# Mutating a minibinder against archaeal tRNA (cytidine(56)-2'-O)-methyltransferase

Target sequence: MRIEVLRLGHRFARDKRISTHLGLVSRAFGADKLVMDVHDPHVEDSIQQVVSEWGGSFTVSSTIDWRKYIRDFDGDSIHLTMYGININKAPELALSGNRDKLVVLGGKKVPSEVYQLADYNIAVGNQPHSEVAALAVYLDRLYKGLELDKEFGGGKKIIPQEHGKRVEG

Starting binder: MTKLELIMKYLGGVNDKLEENPDGPLSEEDQEDLRIGQEIFKKEHPEYKDKTMAEILRILRAAQ

The two are predicted to dock like this:
Amino acid sequence: MRIEVLRLGHRFARDKRISTHLGLVSRAFGADKLVMDVHDPHVEDSIQQVVSEWGGSFTVSSTIDWRKYIRDFDGDSIHLTMYGININKAPELALSGNRDKLVVLGGKKVPSEVYQLADYNIAVGNQPHSEVAALAVYLDRLYKGLELDKEFGGGKKIIPQEHGKRVEG
Amino acid sequence: MTKLELIMKYLGGVNDKLEENPDGPLSEEDQEDLRIGQEIFKKEHPEYKDKTMAEILRILRAAQ
């Protein structure tokens, strides 16, 4: 199963941090790619630096036509929005590993067209909160926690500690 | 992909506003995002370094 994350509405001045965090969460929670609707090389370089240092094959890019990206994606499109169907009541196929997934996230004001283009509109709770949290919960539900055991094979490796920090590499 | 299509990657949410009215008023937030997008575009395409994004869009549309 391949998972791509499409973040809409990236703002250069205000969203560098959140779009970077979405990329890092996407990578850590088993997604394969972040796609943004604008080219922000600061965000792309920040994520690529993490990939080069910590390993894996995660990629980041942008698209000039996000509507076409959603329409042409060979798999299920999942729009994460507080207005969607609660994840605990979502259709089984929205949480199934049978097809590839395009997880669509929006900034403050996504076009209403996204709700029609997506195969599923899913709420990680029907409450306002962070799109980073929504992404993490959705991916963990999709992978049933197994993504958190992934080894990335990078030059740096965390050695888990009960009471401290240890990095090898 | 045309040069006009390529530049859309740098405009973010202001693209439709500039296509309709290249010299029209923008909010302070839109102006800041346009300025940053211009800087990124001009760094990657230095042949346009002395032009505003509105001027660049007008030139590229006229060249189609």
């Amino acid at each position: 199963m391949r998972i791509e994350v499409l973040r809409l509405g990236h703002r250069f001045a205000r969203d560098k941090r959140i779009s970077t965090h979405l990329g890092l969460v996407s990578r850590a929670f088993g997604a394969d790619k972040l796609v943004m609707d604008v080219h922000d090389p600061h965000v792309e370089d920040s994520i690529q630096q993490v990939v080069s240092e910590w390993g894996g094959s995660f990629t980041v890019s942008s698209t000039i036509d996000w509507r076409k990206y959603i329409r042409d994606f060979d798999g299920d499109s999942i729009h994460l929005t507080m207005y969607g169907i609660n994840i605990n009541k979502a259709p089984e196929l929205a949480l199934s590993g049978n097809r590839d997934k395009l997880v669509v996230l929006g900034g403050k004001k996504v076009p209403s067209e996204v709700y029609q283009l997506a195969d599923y509109n899913i709420a990680v709770g029907n409450q306002p909160h962070s799109e980073v949290a929504a992404l993490a919960v959705y991916l963990d539900r999709l992978y049933k926690g197994l993504e958190l055991d992934k080894e990335f094979g990078g030059g740096k490796k965390i050695i888990p500690q009960e009471h401290g920090k240890r990095v090898e590499g | 992909m045309t040069k006009l299509e390529l530049i859309m990657k740098y405009l973010g949410g202001v693209n439709d506003k500039l296509e309709e009215n290249p010299d029209g008023p923008l909010s302070e937030e839109d102006q800041e995002d346009l300025r940053i997008g211009q800087e990124i575009f001009k760094k990657e395409h230095p042949e346009y370094k002395d032009k505003t994004m509105a001027e660049i869009l007008r030139i590229l549309r006229a060249a189609q």

Every structure and binding verdict here came from computation, and none was measured.

## 1. p.Glu29Asp and p.Asp33Glu

Relative to the starting design, the first incumbent, p.Glu29Asp with p.Asp33Glu was predicted to disfavor complex formation. In the binder's third helix, Glu29 had formed salt bridges with target Arg11 and Arg14, while Asp33 hydrogen-bonded to the backbone of target Phe12 and Ala13. The mutant had no reliable pose. Both charges were kept, so side-chain reach may have mattered.

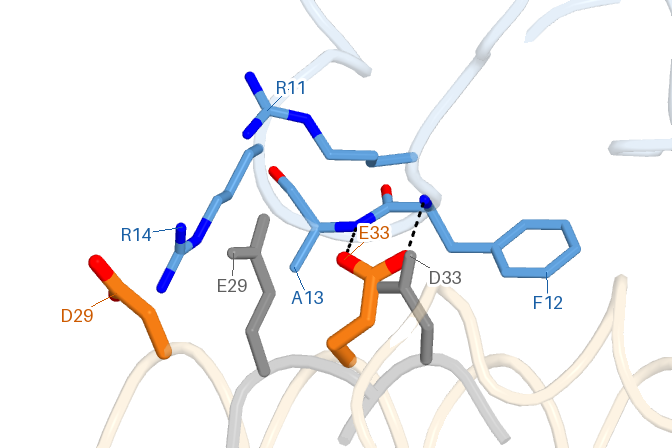
Binder p.Glu29Asp and p.Asp33Glu beside target Arg11, Phe12, Ala13 and Arg14, with old side chains gray, new ones orange and target residues blue. Only one of the repeated predictions is pictured each time, with dashes for its possible hydrogen bonds; the text follows the consensus of the predictions, so the two can differ.

## 2. p.Ile40Arg

With p.Ile40Arg, the binder was expected to bind less tightly. Its Ile40, also in the third helix, had rested against target Phe12 and Pro41, and the mutant could not be placed with confidence. That nonpolar patch probably suited a compact hydrocarbon better than a long, charged side chain.

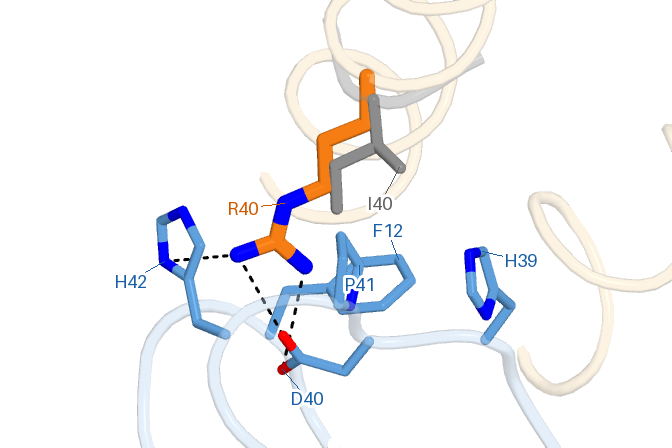
Binder p.Ile40Arg near target Phe12, His39 and Pro41.

## 3. p.Tyr10Phe, p.Gly12Leu and p.Ile36Thr

Together, p.Tyr10Phe, p.Gly12Leu and p.Ile36Thr were computed to be unfavorable for binding. Binder Tyr10 had leaned on target His39, binder Gly12 had grazed target Val38, and binder Ile36 had covered target Phe12 and Ala13. No convincing pose emerged. The lost hydroxyl, the added bulk or the polar threonine could each have been responsible.

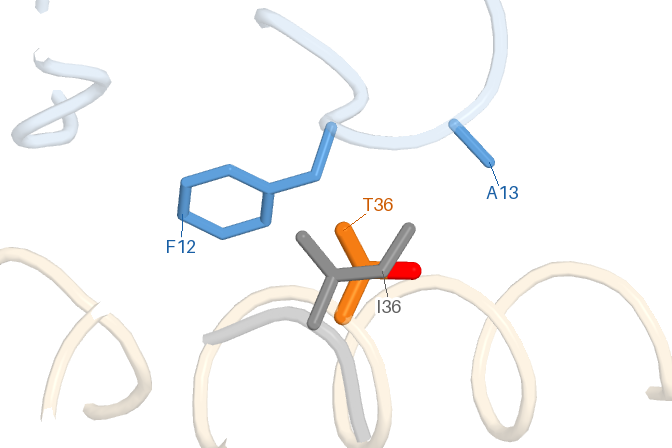
Binder p.Ile36Thr beside target Phe12 and Ala13.

## 4. p.Ile36Leu and p.Glu44Asp

Against the incumbent, p.Ile36Leu with p.Glu44Asp was predicted to make a poorer binder. The binder's Ile36 packing on target Phe12 and Ala13, and its Glu44 hydrogen bond to target His39, gave way to an uncertain pose. Leucine branches differently and aspartate is shorter, so either might have spoiled the fit.

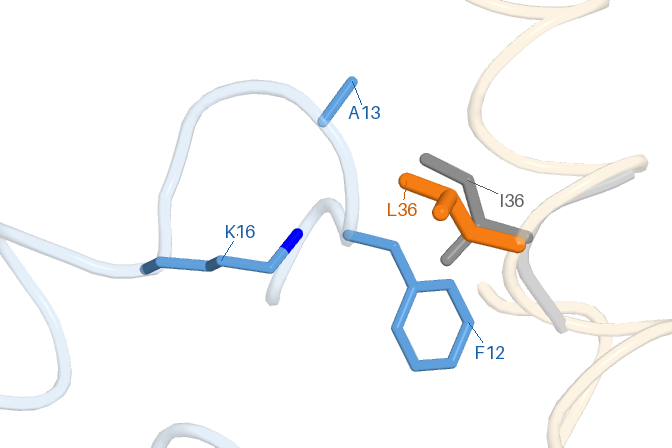
Binder p.Ile36Leu near target Phe12, Ala13 and Lys16.

## 5. p.Glu19Lys

With p.Glu19Lys engineered in, the target was expected to find the binder a tighter partner. In the binder's second helix, Glu19 had made no lasting contact, and Lys19 sat near the like-charged target Arg67, hardly an advantage in itself. However, binder Asp16 gained a hydrogen bond to target Trp66 and a salt bridge with Arg67, suggesting an indirect benefit. This design became the incumbent.

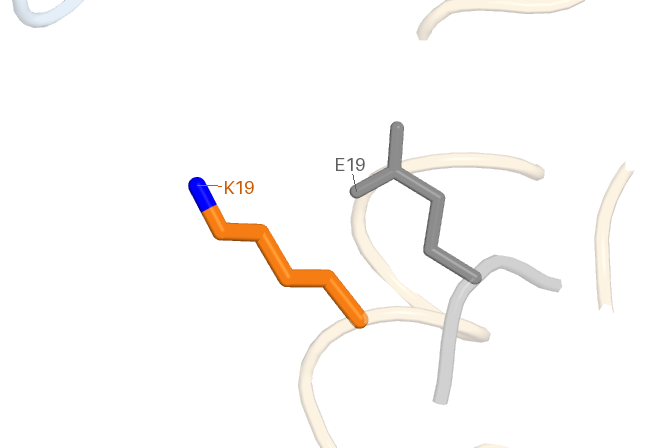
Binder p.Glu19Lys, with the old binder laid onto the new pose and no target residue close enough to draw.

## 6. p.Met8Leu and p.Tyr10Trp

Relative to the new incumbent, p.Met8Leu with p.Tyr10Trp appeared in the model to disfavor complex formation. In the binder's first helix, Leu8 lost methionine's faint touch on target Ile64, while Trp10 lay against target His39 as tyrosine had. Binder Glu29 gained packing on target Arg14. These small shifts did not clearly explain the decline.

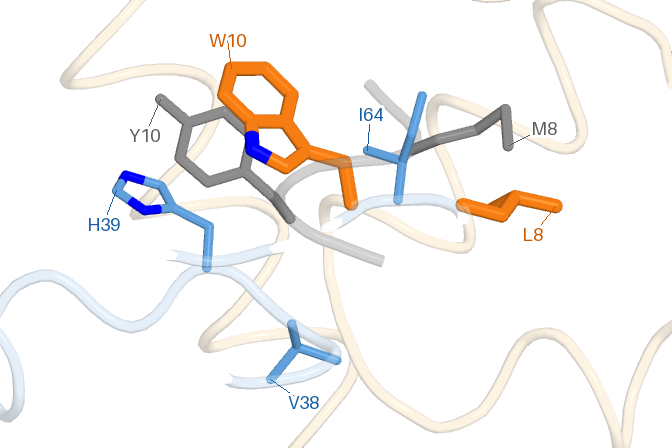
Binder p.Met8Leu and p.Tyr10Trp near target Val38, His39 and Ile64.

## 7. p.Lys9Arg, p.Tyr10Lys and p.Glu29Asn

With p.Lys9Arg, p.Tyr10Lys and p.Glu29Asn, the binder was expected to bind far less tightly, and its placement was unreliable. Binder Lys9 had made a backbone-to-backbone hydrogen bond with target His39 and packed against His39 and Ile64. The design also gave up the binder's Tyr10 ring beside target His39 and the Glu29 charge paired with target Arg11, both plausible costs.

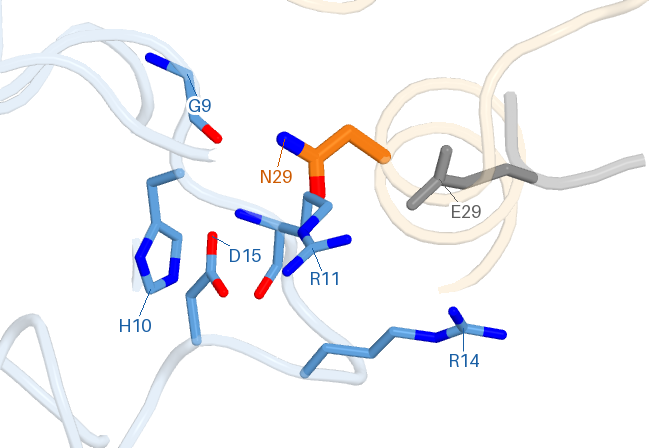
Binder p.Glu29Asn, laid onto the earlier pose, near target Arg11 and Arg14.

## 8. p.Asp16Leu and p.Ile40Arg

The pairing of p.Asp16Leu and p.Ile40Arg was predicted to be strongly unfavorable for binding, and yielded no trustworthy pose. Leucine could not reproduce binder Asp16's polar bonds to target Trp66 and Arg67, though it removed a like charge near target Asp37. Since p.Ile40Arg had already fared poorly alone, the cost of p.Asp16Leu remained uncertain.

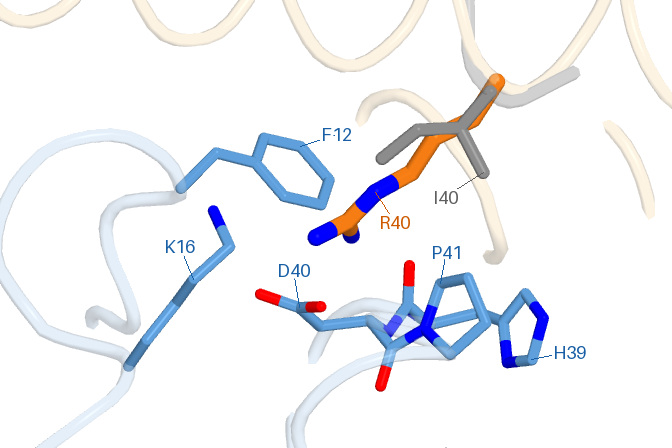
Binder p.Ile40Arg, laid onto the earlier pose, near target Phe12 and Pro41.

## 9. p.Leu11Val, p.Gly37Ile and p.Glu44Ala

Against the incumbent, p.Leu11Val, p.Gly37Ile and p.Glu44Ala were predicted to leave a much poorer binder, with no dependable pose. Binder Leu11 and Gly37 had only brushed target Val38 and Phe12, respectively. Isoleucine may have crowded Phe12, and alanine could not make binder Glu44's hydrogen bond to target His39.

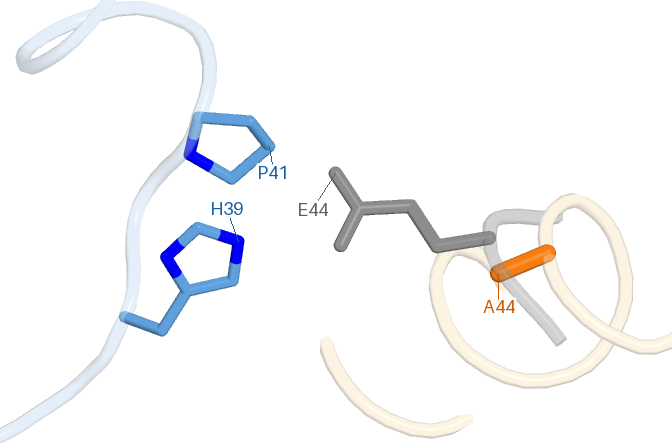
Binder p.Glu44Ala, laid onto the earlier pose, near target His39 and Pro41.

## 10. p.Glu29Arg and p.Glu32Asp

Given p.Glu29Arg and p.Glu32Asp, the target was expected to find the binder a far looser partner. Binder Glu29 had paired with target Arg11, whereas binder Glu32 had merely skimmed target Ala13. The complex was not confidently modelled. Reversing a charge beside the target's arginines seemed the likelier cause, though it was not tested alone.

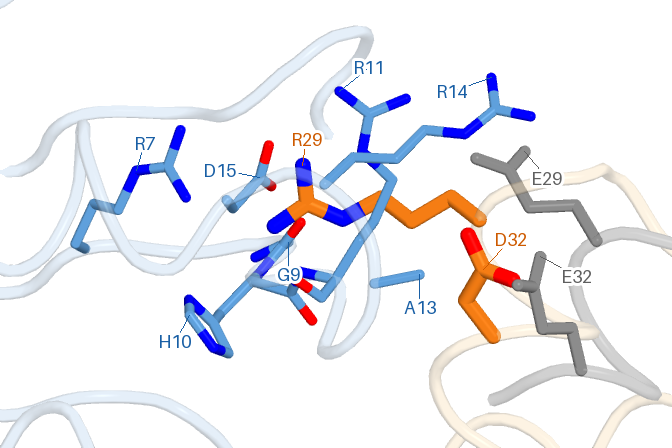
Binder p.Glu29Arg and p.Glu32Asp, laid onto the earlier pose, near target Arg11, Ala13 and Arg14.

## 11. p.Glu5His and p.Ile36Val

Compared with the incumbent, p.Glu5His with p.Ile36Val was computed to disfavor complex formation. Binder His5 scarcely reached target Ile64, which glutamate had packed against. The smaller binder Val36 kept target Phe12 but lost Ala13, and binder Asp16 lost its hydrogen bond to target Trp66. Thinner packing was a plausible explanation.

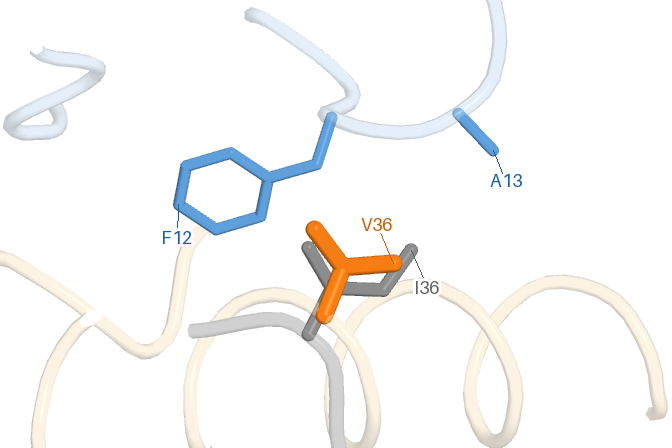
Binder p.Ile36Val beside target Phe12 and Ala13.

## 12. p.Glu29Pro and p.Ile36Val

With p.Glu29Pro and p.Ile36Val, the binder was expected to bind less tightly, and no credible pose was found. Proline removed the acid that had paired with target Arg11 and may have disturbed the binder's third helix. Valine again offered less hydrocarbon to target Phe12 and Ala13.

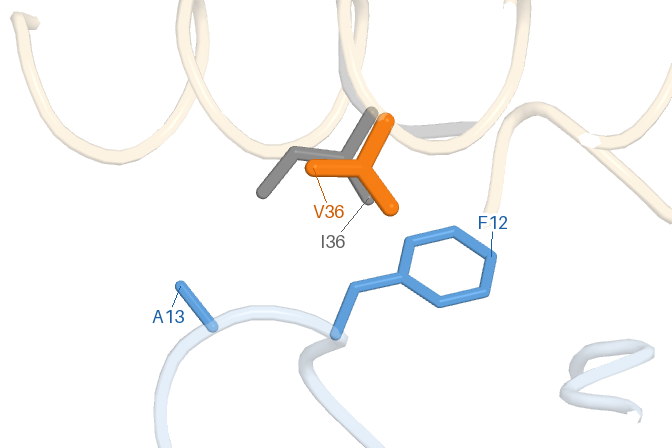
Binder p.Ile36Val near target Phe12 and Ala13.

## 13. p.Gly13Val and p.Ile56Val

Together, p.Gly13Val and p.Ile56Val were predicted to be favorable for binding. Where glycine had made no persistent contact, binder Val13 in the second helix packed against target Gly9 and Arg11. Target Arg11 also gained packing from binder Glu29 and a salt bridge with binder Asp30, although the like-charged binder Lys17 now lay nearby. Binder position 56, in the fourth helix, had no stable target contact before or after, making Val13 the likelier contributor. Both mutations entered the incumbent.

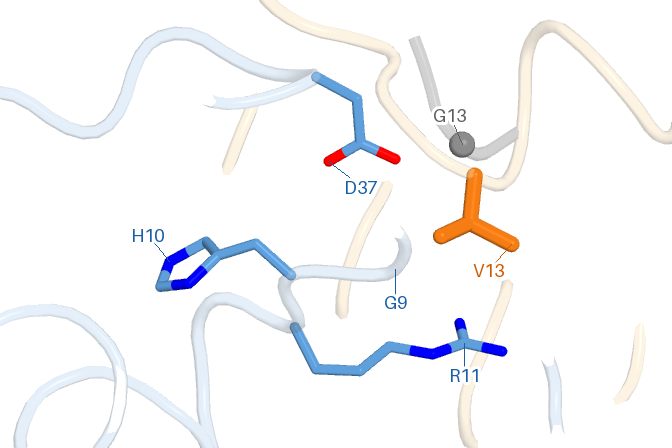
Binder p.Gly13Val beside target Gly9, His10, Arg11 and Asp37.

## 14. p.Tyr10Leu and p.Val13Asp

Against this incumbent, p.Tyr10Leu with p.Val13Asp was predicted to give a much poorer binder, without a reliable pose. The binder lost its aromatic ring against target His39 and its valine against target Gly9 and Arg11. Aspartate might seem a match for that arginine, but the spot may have needed nonpolar packing instead.

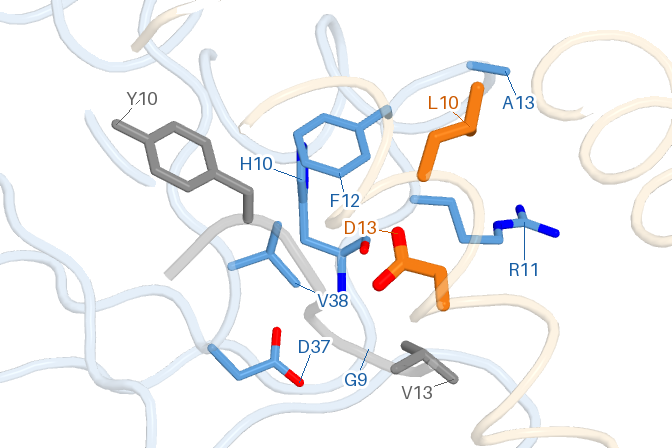
Binder p.Tyr10Leu and p.Val13Asp near target Gly9, Arg11, Asp37 and Val38.

## 15. p.Lys9Gln, p.Val13Lys and p.Ile40Met

With p.Lys9Gln, p.Val13Lys and p.Ile40Met built in, the target was expected to find the binder a much looser partner, and their arrangement was uncertain. Binder Lys9 had contacted target His39 and Ile64. Binder Lys13 would bring a positive charge toward target Arg11, and a flexible Met40 might fit target Phe12 and Pro41 less snugly than isoleucine. No single mutation could be blamed.

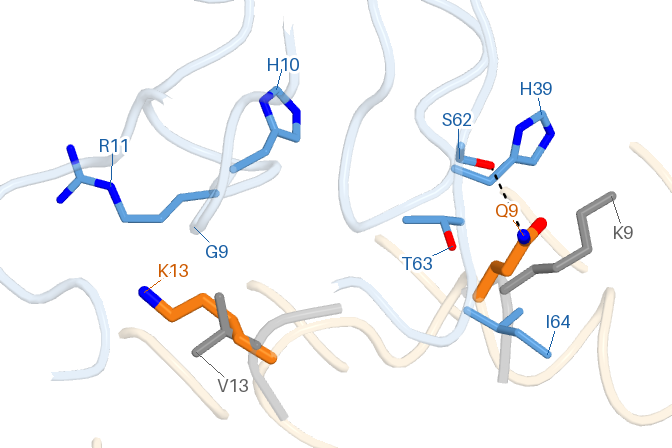
Binder p.Lys9Gln and p.Val13Lys near target Gly9, Arg11, His39 and Ile64.

## 16. p.Leu11Gln and p.Lys17Arg

Relative to the incumbent, p.Leu11Gln with p.Lys17Arg was predicted to favor complex formation. Binder Gln11, in a loop, grazed target Val38 as leucine had, and binder Arg17 remained a like charge near target Arg11. Binder Asp16 and Lys19 came close to like-charged target Asp37 and Arg67, respectively, and binder Lys9 stopped packing on target Ile64. The contacts did not account for the gain. Both mutations were carried forward.

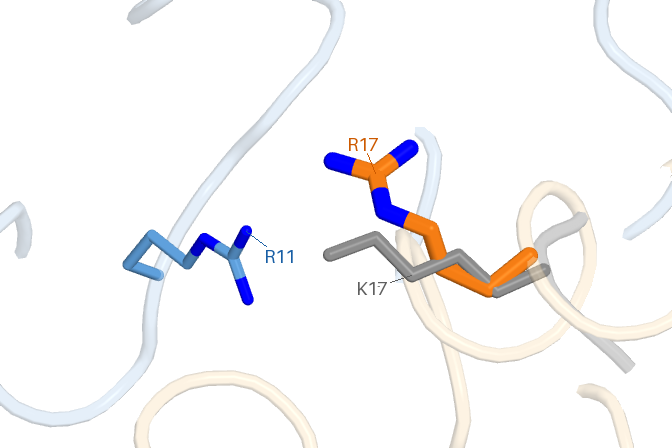
Binder p.Lys17Arg near target Arg11.

## 17. p.Lys9Tyr and p.Lys19Leu

With p.Lys9Tyr and p.Lys19Leu, the binder was expected to bind far less tightly. Binder Tyr9 hydrogen-bonded to the backbone of target Asp37, Val38 and His39 and packed against Asp37, Val38, Thr63 and Ile64, while binder Leu19 removed the like charge near target Arg67. Yet lysine's backbone-to-backbone bond with target His39 was gone, and binder Val13 shifted from target Gly9 and Arg11 to Val38. The bulky ring may have displaced the binder, outweighing its new contacts.

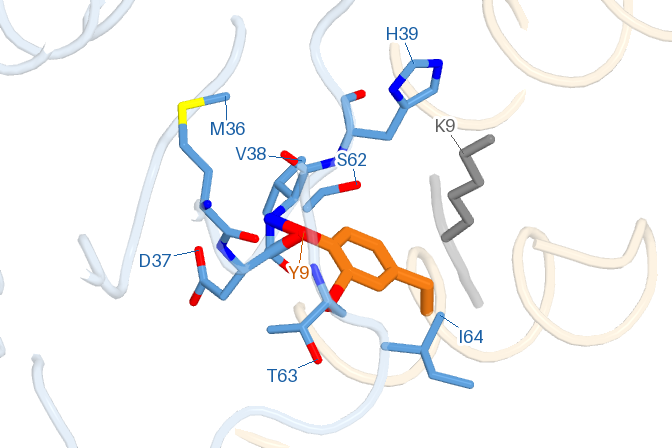
Binder p.Lys9Tyr near target Asp37, Val38, His39, Thr63 and Ile64.

## 18. p.Met8Lys, p.Lys9Gln and p.Lys51Ile

Together, p.Met8Lys, p.Lys9Gln and p.Lys51Ile were computed to be favorable for binding. Binder Lys8 lay against target Ile64 as methionine had. Binder Gln9 kept the backbone bond to target His39 and packed on Ile64 instead of His39. Binder loop position 51 made no lasting target contact either way. The credit could not be divided, but glutamine's presence suggested that design 15 had suffered from its other mutations. This design became the incumbent.

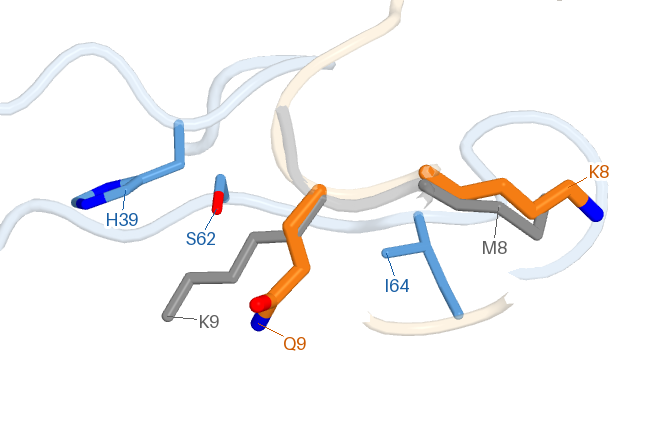
Binder p.Met8Lys and p.Lys9Gln near target His39, Ser62 and Ile64.

## The resulting binder and what the predictions favored

Design 18 was the best overall, with a confidently modelled interface and far better predicted binding than the start. It carried p.Met8Lys, p.Lys9Gln, p.Leu11Gln, p.Gly13Val, p.Lys17Arg, p.Glu19Lys, p.Lys51Ile and p.Ile56Val.

Final binder: MTKLELIKQYQGVVNDRLKENPDGPLSEEDQEDLRIGQEIFKKEHPEYKDITMAEVLRILRAAQ

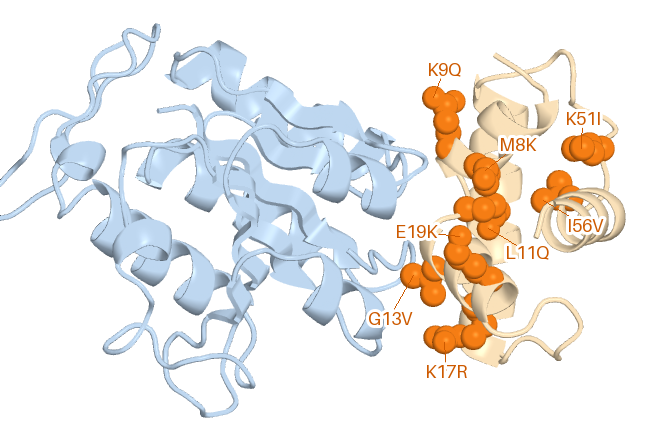
The final complex, with the target pale blue, the binder pale orange and side chains that differ from the start as orange spheres.

The predictions favored acids facing the target's arginines: binder Glu29, Asp30 and Asp33 at target Arg11, with Glu29 also reaching Arg14, and binder Asp16 at target Trp66 and Arg67. They favored branched nonpolar side chains alongside, with binder Ile36 and Ile40 around target Phe12, and binder Val13 against target Gly9 and Arg11. Target His39 was held by the binder's Tyr10 ring, Glu44 side chain and Gln9 backbone, while binder Glu5, Lys8 and Gln9 packed on target Ile64.

The predictions argued against replacing binder Tyr10, Glu29, Ile36, Ile40 or Glu44, even conservatively, and against a charge at binder position 13 or a bulky ring at 9. Of these, only p.Ile40Arg was tested alone, so the other warnings rested on combined mutations. Like charges at binder positions 17 and 19 were tolerated, and added contacts alone did not ensure better predicted binding.